# Reading the interface of a minibinder for a colicin-like immunity protein

The starting design is a 66-residue minibinder that lays two helices against a self-protective colicin-like immunity protein from Mucilaginibacter, or possibly one domain of it.

Target: MKLTDKIHLEKYIELITQFLNKQISAKDFETRFLSERREDKYWMSGLFNKDVGQILDTLFLDIDEFTPDELYAENDLYAINEAELRSRTAFIFTKLEKYI

Starting binder: MTLKEALEYADERIKSRLKEFELKVKENEGGSEETLKEIFEDFVFIVEEIYDGYYKRYRWEQEEAQ

Binder helix 1 faces the target's Lys27, Glu30, Asp64 and a loop carrying Asp76 and Tyr78. Helix 2 runs along the target's Leu34, Arg38, Phe60 and Leu61. All structures and binding outcomes here are computational estimates, and none has been measured. Swaps always refer to the binder, and the starting design is the current lead at the outset.

## 1. Glu12Asp, Arg13Lys, Ile46Ala and Tyr54Leu

In helix 1, Glu12 rests on the target's Tyr78, and Arg13 forms salt bridges with its Asp64 and Asp76. In helix 2, Ile46 meets the target's Leu34 and Phe60, while Tyr54 touches its Leu61 and hydrogen-bonds to its Glu65.

Grafting these swaps onto the current lead is predicted to loosen its grip sharply. No reliable pose emerges. Every swap shrinks a contacting side chain, but their effects can't be separated.

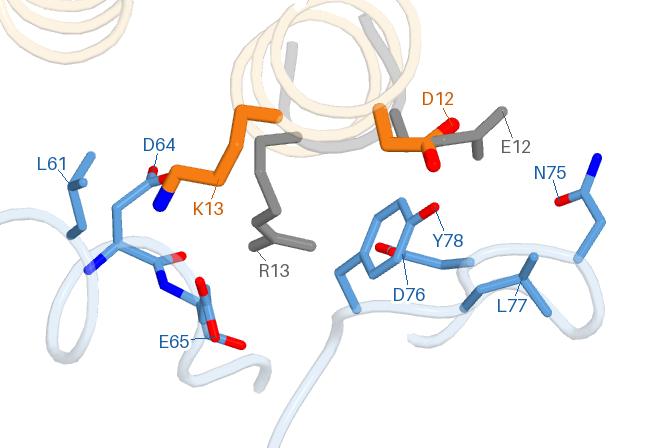
Arg13Lys and Glu12Asp laid onto the earlier pose near the target's Asp64, Asp76 and Tyr78, with old side chains gray, new ones orange and target residues blue. Dashes in these pictures mark polar contacts in a single prediction; the text counts only contacts that most of the models share.

## 2. Arg59Lys

Arg59, in helix 2, has no lasting contact with the target.

If the binder takes on this swap, its engagement will likely be preserved. Lysine makes no stable contact either, and keeping the charge away from the interface presumably changes little. The current lead stays.

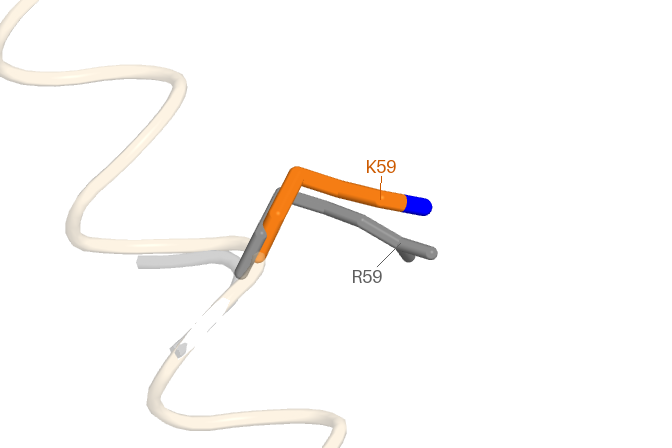
Arg59Lys, with no target residue near enough to draw.

## 3. Arg13Ala

Besides its salt bridges, Arg13 hydrogen-bonds to the backbone of the target's Asp64 and lies against its Glu65.

This variant is predicted to bind more weakly than the current lead and is dropped. Its placement is uncertain, but alanine has neither charge nor side-chain hydrogen-bond donors, which probably leaves the acidic patch without a partner.

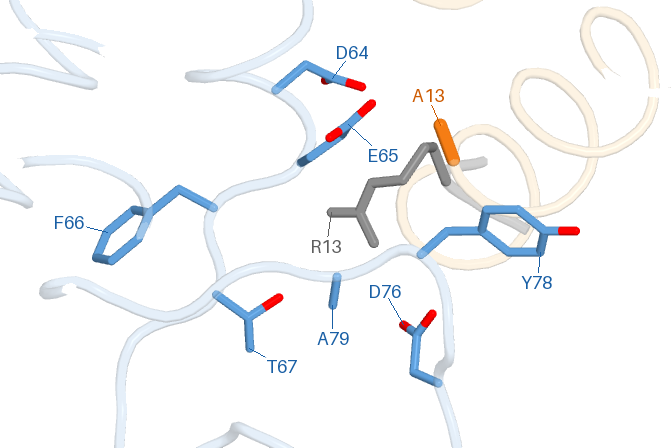
Arg13Ala beside the target's Asp64, Glu65 and Asp76.

## 4. Tyr9Phe and Ile46Leu

Tyr9, in helix 1, leans on the target's Tyr78, and Ile46 sits against its Leu34 and Phe60.

Predicted binding improves, making this the current lead. Phe9 keeps the Tyr78 contact, and Leu46 retains only Phe60. Binder Arg13 now touches the target's Tyr78 and hydrogen-bonds to its backbone, while binder Arg17 gains a bond to the backbone of the target's Asp64. Helix 1 may be seating better, though neither swap can be credited alone.

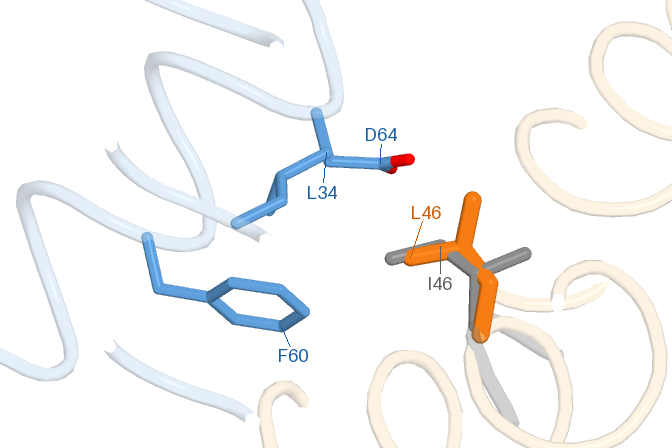
Ile46Leu with the target's Leu34, Phe60 and Asp64.

## 5. Arg13Lys

Arg13 now bonds to the backbones of the target's Asp64 and Tyr78 and pairs with the Asp64 carboxylate.

Putting lysine here is expected to weaken the grip severely, so the current lead stays. No convincing pose remains. Charge alone seems insufficient: arginine's broad, flat guanidinium can span acceptors that lysine's compact amine probably cannot reach together.

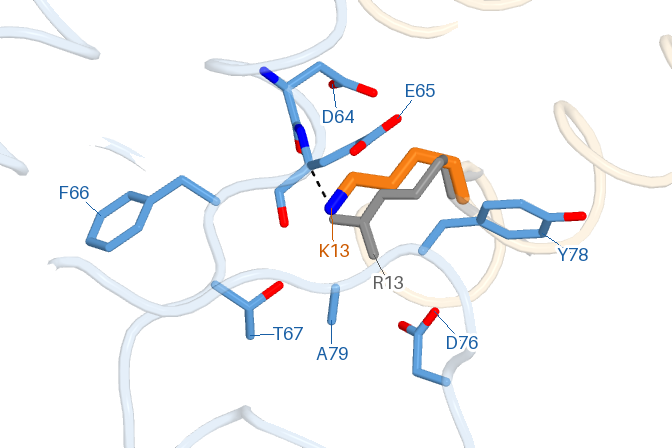
Arg13Lys among the target's Asp64, Thr67, Asp76 and Tyr78.

## 6. Glu12Asp

Glu12 lies against the target's Tyr78.

With this swap, engagement will likely be impaired, and it is not kept. Asp12 still touches Tyr78, but its negative charge sits near the target's Asp76. Binder Arg13 gains a salt bridge to Asp76 while losing its bond to the Tyr78 backbone. The shorter side chain may bring repulsion and disturb its neighbour.

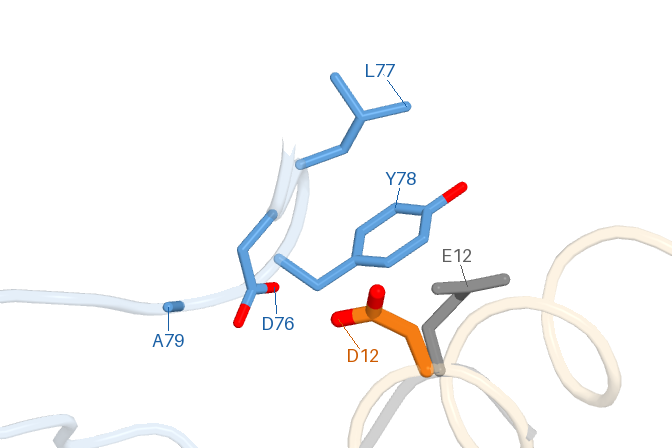
Glu12Asp next to the target's Asp76, Leu77 and Tyr78.

## 7. Ile50His

Ile50, in helix 2, rests against the target's Asp64.

The variant is computed to bind far more weakly than the current lead and is discarded. The model can't place it with confidence. A plausible reading is that a polar ring fits poorly where a branched aliphatic side chain sits, beside the aspartate that binder Arg13 and Arg17 both hold.

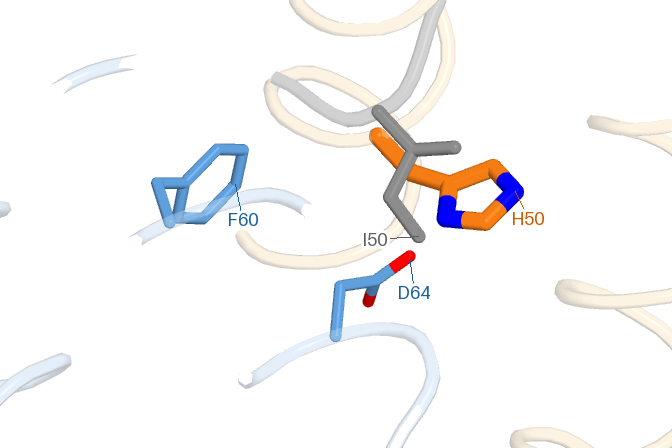
Ile50His near the target's Phe60 and Asp64.

## 8. Leu23Lys

Leu23, in helix 1, only grazes the target's Leu71.

Modelled binding improves, and this becomes the current lead. Lys23 has no persistent partner on the target, so the contacts don't explain the gain.

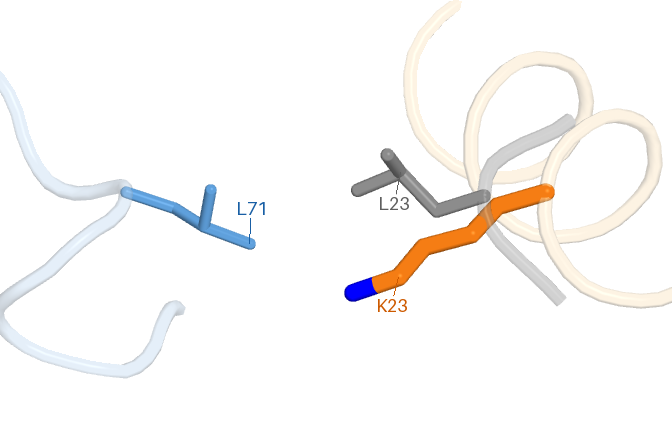
Leu23Lys with the target's Leu71.

## 9. Phe9Lys, Ser16Ile and Lys19Arg

Phe9 touches the target's Glu65 and Tyr78. Ser16 and Lys19, further along helix 1, make no regular contact.

Adding these swaps is predicted to tighten the grip, and the variant takes over as the current lead. Lys9 still meets the target's Tyr78, and Ile16 settles against its Leu71 and Asp76. Arg19 forms a salt bridge with that aspartate and bonds to the Leu71 backbone.

Binder Glu12, Arg13 and Glu20 also reach the target's Leu77, Thr67 and Leu71, respectively. Fuller coverage of this loop region probably explains the group's gain.

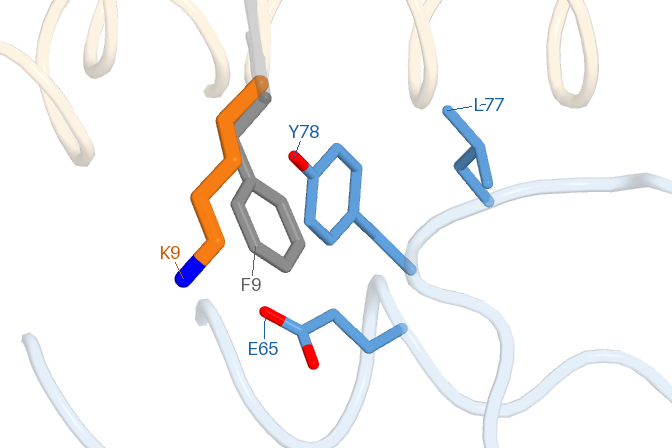
Phe9Lys beside the target's Glu65, Leu77 and Tyr78.

## 10. Arg19His

Arg19 links the target's Asp76 side chain and Leu71 backbone.

If the binder takes on histidine, its engagement will likely be badly impaired, so Arg19 stays. His19 holds nothing steadily. Binder Arg13 picks up the target's Asp76 but loses the Tyr78 backbone, while binder Glu12 and Ile16 lose the target's Leu77 and Leu71. Short and mostly neutral, histidine seems unable to secure this loop.

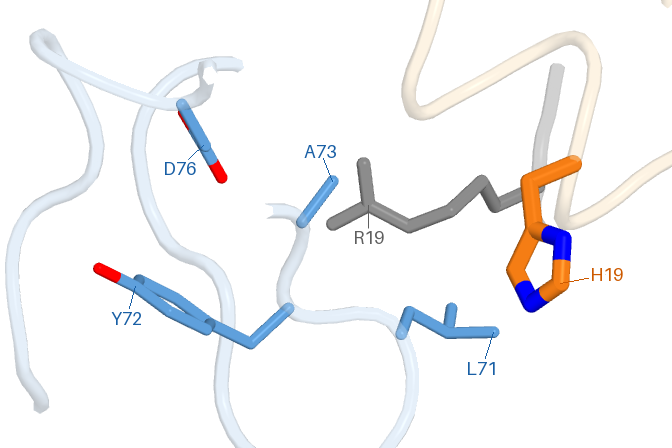
Arg19His with the target's Leu71, Tyr72, Ala73 and Asp76.

## 11. Glu38Lys, Glu41Lys, Arg57Lys and Trp60Lys

All of these sit in helix 2. Glu38 has no stable contact, Glu41 brushes the target's Arg38, and Arg57 skims its Thr58, Leu61 and Glu65. Trp60 lies on the target's Gln54 and Asp57.

This variant is predicted to bind more strongly and becomes the current lead. Lys57 rests on the target's Leu61 and Lys60 keeps only its Gln54, while Lys38 and Lys41 stay peripheral. Extra positive charge may suit a target that is acidic overall, but no swap is isolated.

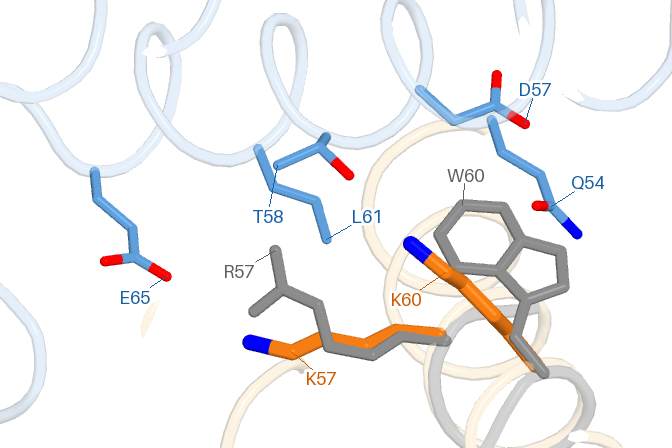
Trp60Lys and Arg57Lys along the target's Gln54, Asp57 and Leu61.

## 12. Lys9Thr, Arg19Trp, Asp42Arg and Ile50Trp

Lys9 touches the target's Tyr78, Arg19 holds its Leu71 and Asp76, and Ile50 meets its Asp64. Asp42, in helix 2, pairs with the target's Arg38.

Computed binding worsens greatly, and the current lead stays. There is no trustworthy pose to inspect. Arg42 would face a like charge, Trp19 cannot form a salt bridge, and Trp50 may be too bulky. Any of these could contribute, as could Thr9.

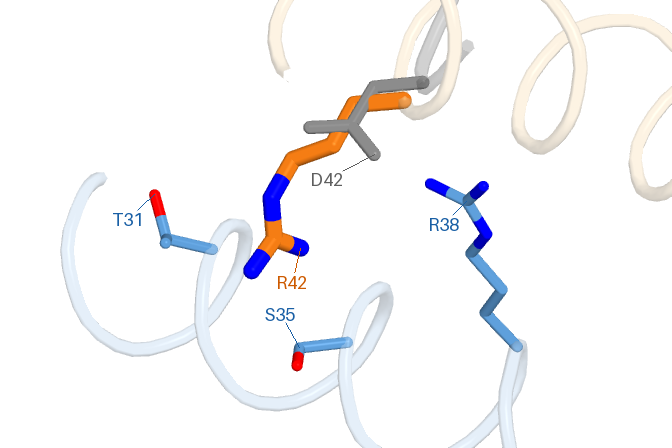
Asp42Arg laid onto the earlier pose, near the target's Thr31, Ser35 and Arg38.

## 13. Arg13Lys, Ile16Glu, Arg17Asn and Glu63Tyr

Arg13 bonds to the target's Asp64, Thr67 and Tyr78, Ile16 covers its Leu71 and Asp76, and Arg17 bridges its Glu30 and Asp64. Glu63, in helix 2, pairs with the target's Lys50.

Together these swaps are predicted to loosen the grip drastically, and none is kept. The pose is unresolved. Arg13Lys could suffice, judging by variant 5, though the others also remove salt bridges or put an acid beside the target's Asp76.

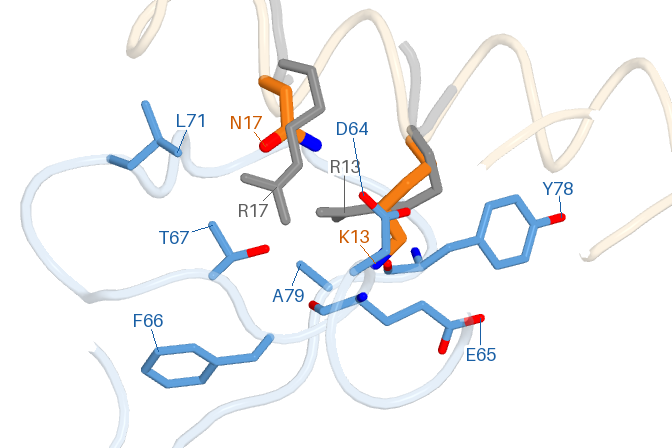
Arg13Lys and Arg17Asn laid onto the earlier pose, near the target's Asp64, Thr67 and Tyr78.

## 14. Leu46Gln

Leu46 sits against the target's Phe60.

With glutamine, engagement will likely be about the same, and the current lead keeps leucine. Gln46 only brushes the target's Arg38. Binder Asp42 loses its salt bridge to that arginine, and binder Arg13 lies less closely on the target's Asp64. Neither the Phe60 contact at position 46 nor that bridge appears essential.

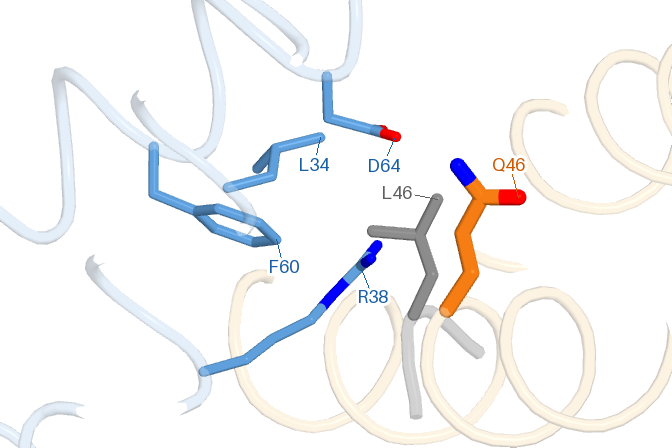
Leu46Gln among the target's Leu34, Arg38, Phe60 and Asp64.

## 15. Glu22Leu

Glu22, in helix 1, has no consistent contact with the target.

This variant is expected to bind more strongly and becomes the current lead. Leu22 finds no steady partner either, and binder Glu49 loses its salt bridge to the target's Arg37. The contacts don't account for the gain, though removing a negative charge or stabilizing the helix might.

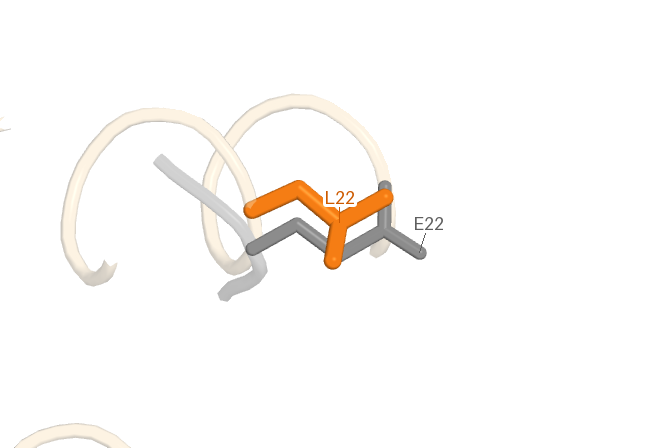
Glu22Leu, with no target residue close enough to show.

## 16. Glu20Leu

Glu20, in helix 1, forms a salt bridge with the target's Lys27, touches its Leu71 and sits near its like-charged Glu30.

Predicted binding worsens markedly, so the swap is dropped. Leu20 keeps the Leu71 contact but cannot pair with Lys27, and binder Ile16 slips off Leu71. These losses apparently outweigh any relief from charge repulsion.

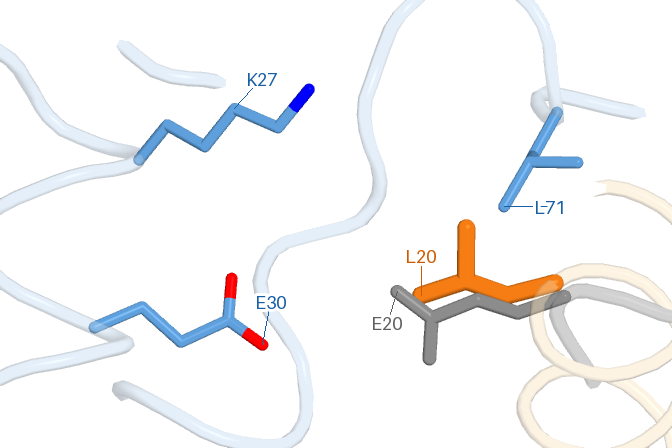
Glu20Leu with the target's Lys27, Glu30 and Leu71.

## What this target wants

The best design overall is variant 15, predicted to bind far better than the start. It carries Tyr9Lys, Ser16Ile, Lys19Arg, Glu22Leu, Leu23Lys, Glu38Lys, Glu41Lys, Ile46Leu, Arg57Lys and Trp60Lys, and its interface is modelled with confidence.

Final binder: MTLKEALEKADERIKIRLREFLKKVKENEGGSEETLKKIFKDFVFLVEEIYDGYYKKYRKEQEEAQ

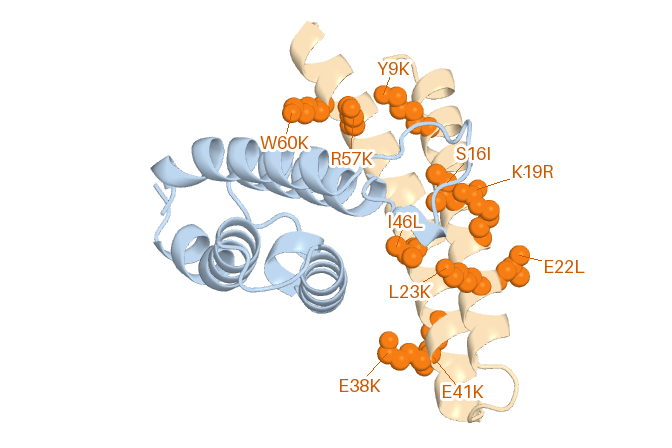
The final complex, with the target pale blue, the binder pale orange and side chains that differ from the start as orange spheres.

The predictions favor a helix 1 that combines salt bridges with hydrogen bonds to the target's backbone. That means arginine at binder position 13 for the target's Asp64, Thr67 and Tyr78, arginine at 19 for its Leu71 and Asp76, and glutamate at 20 for its Lys27. Glutamate is preferred to aspartate at 12. Binder Ile16 and Arg17 also look well matched, though neither is changed alone.

On helix 2, the predictions favor keeping isoleucine at 50 against the target's Asp64, while 46 and 59 tolerate the swaps tried singly. Binder Phe45, Glu49, Tyr54 and Glu63 add contacts whose individual worth is untested. Off the interface, Leu22 and Lys23 are favored for unclear reasons.

The changes to avoid, by these predictions, are shortening the side chain at 12, replacing Arg13 even with lysine, putting histidine at 19 or 50, and giving up the charge at 20.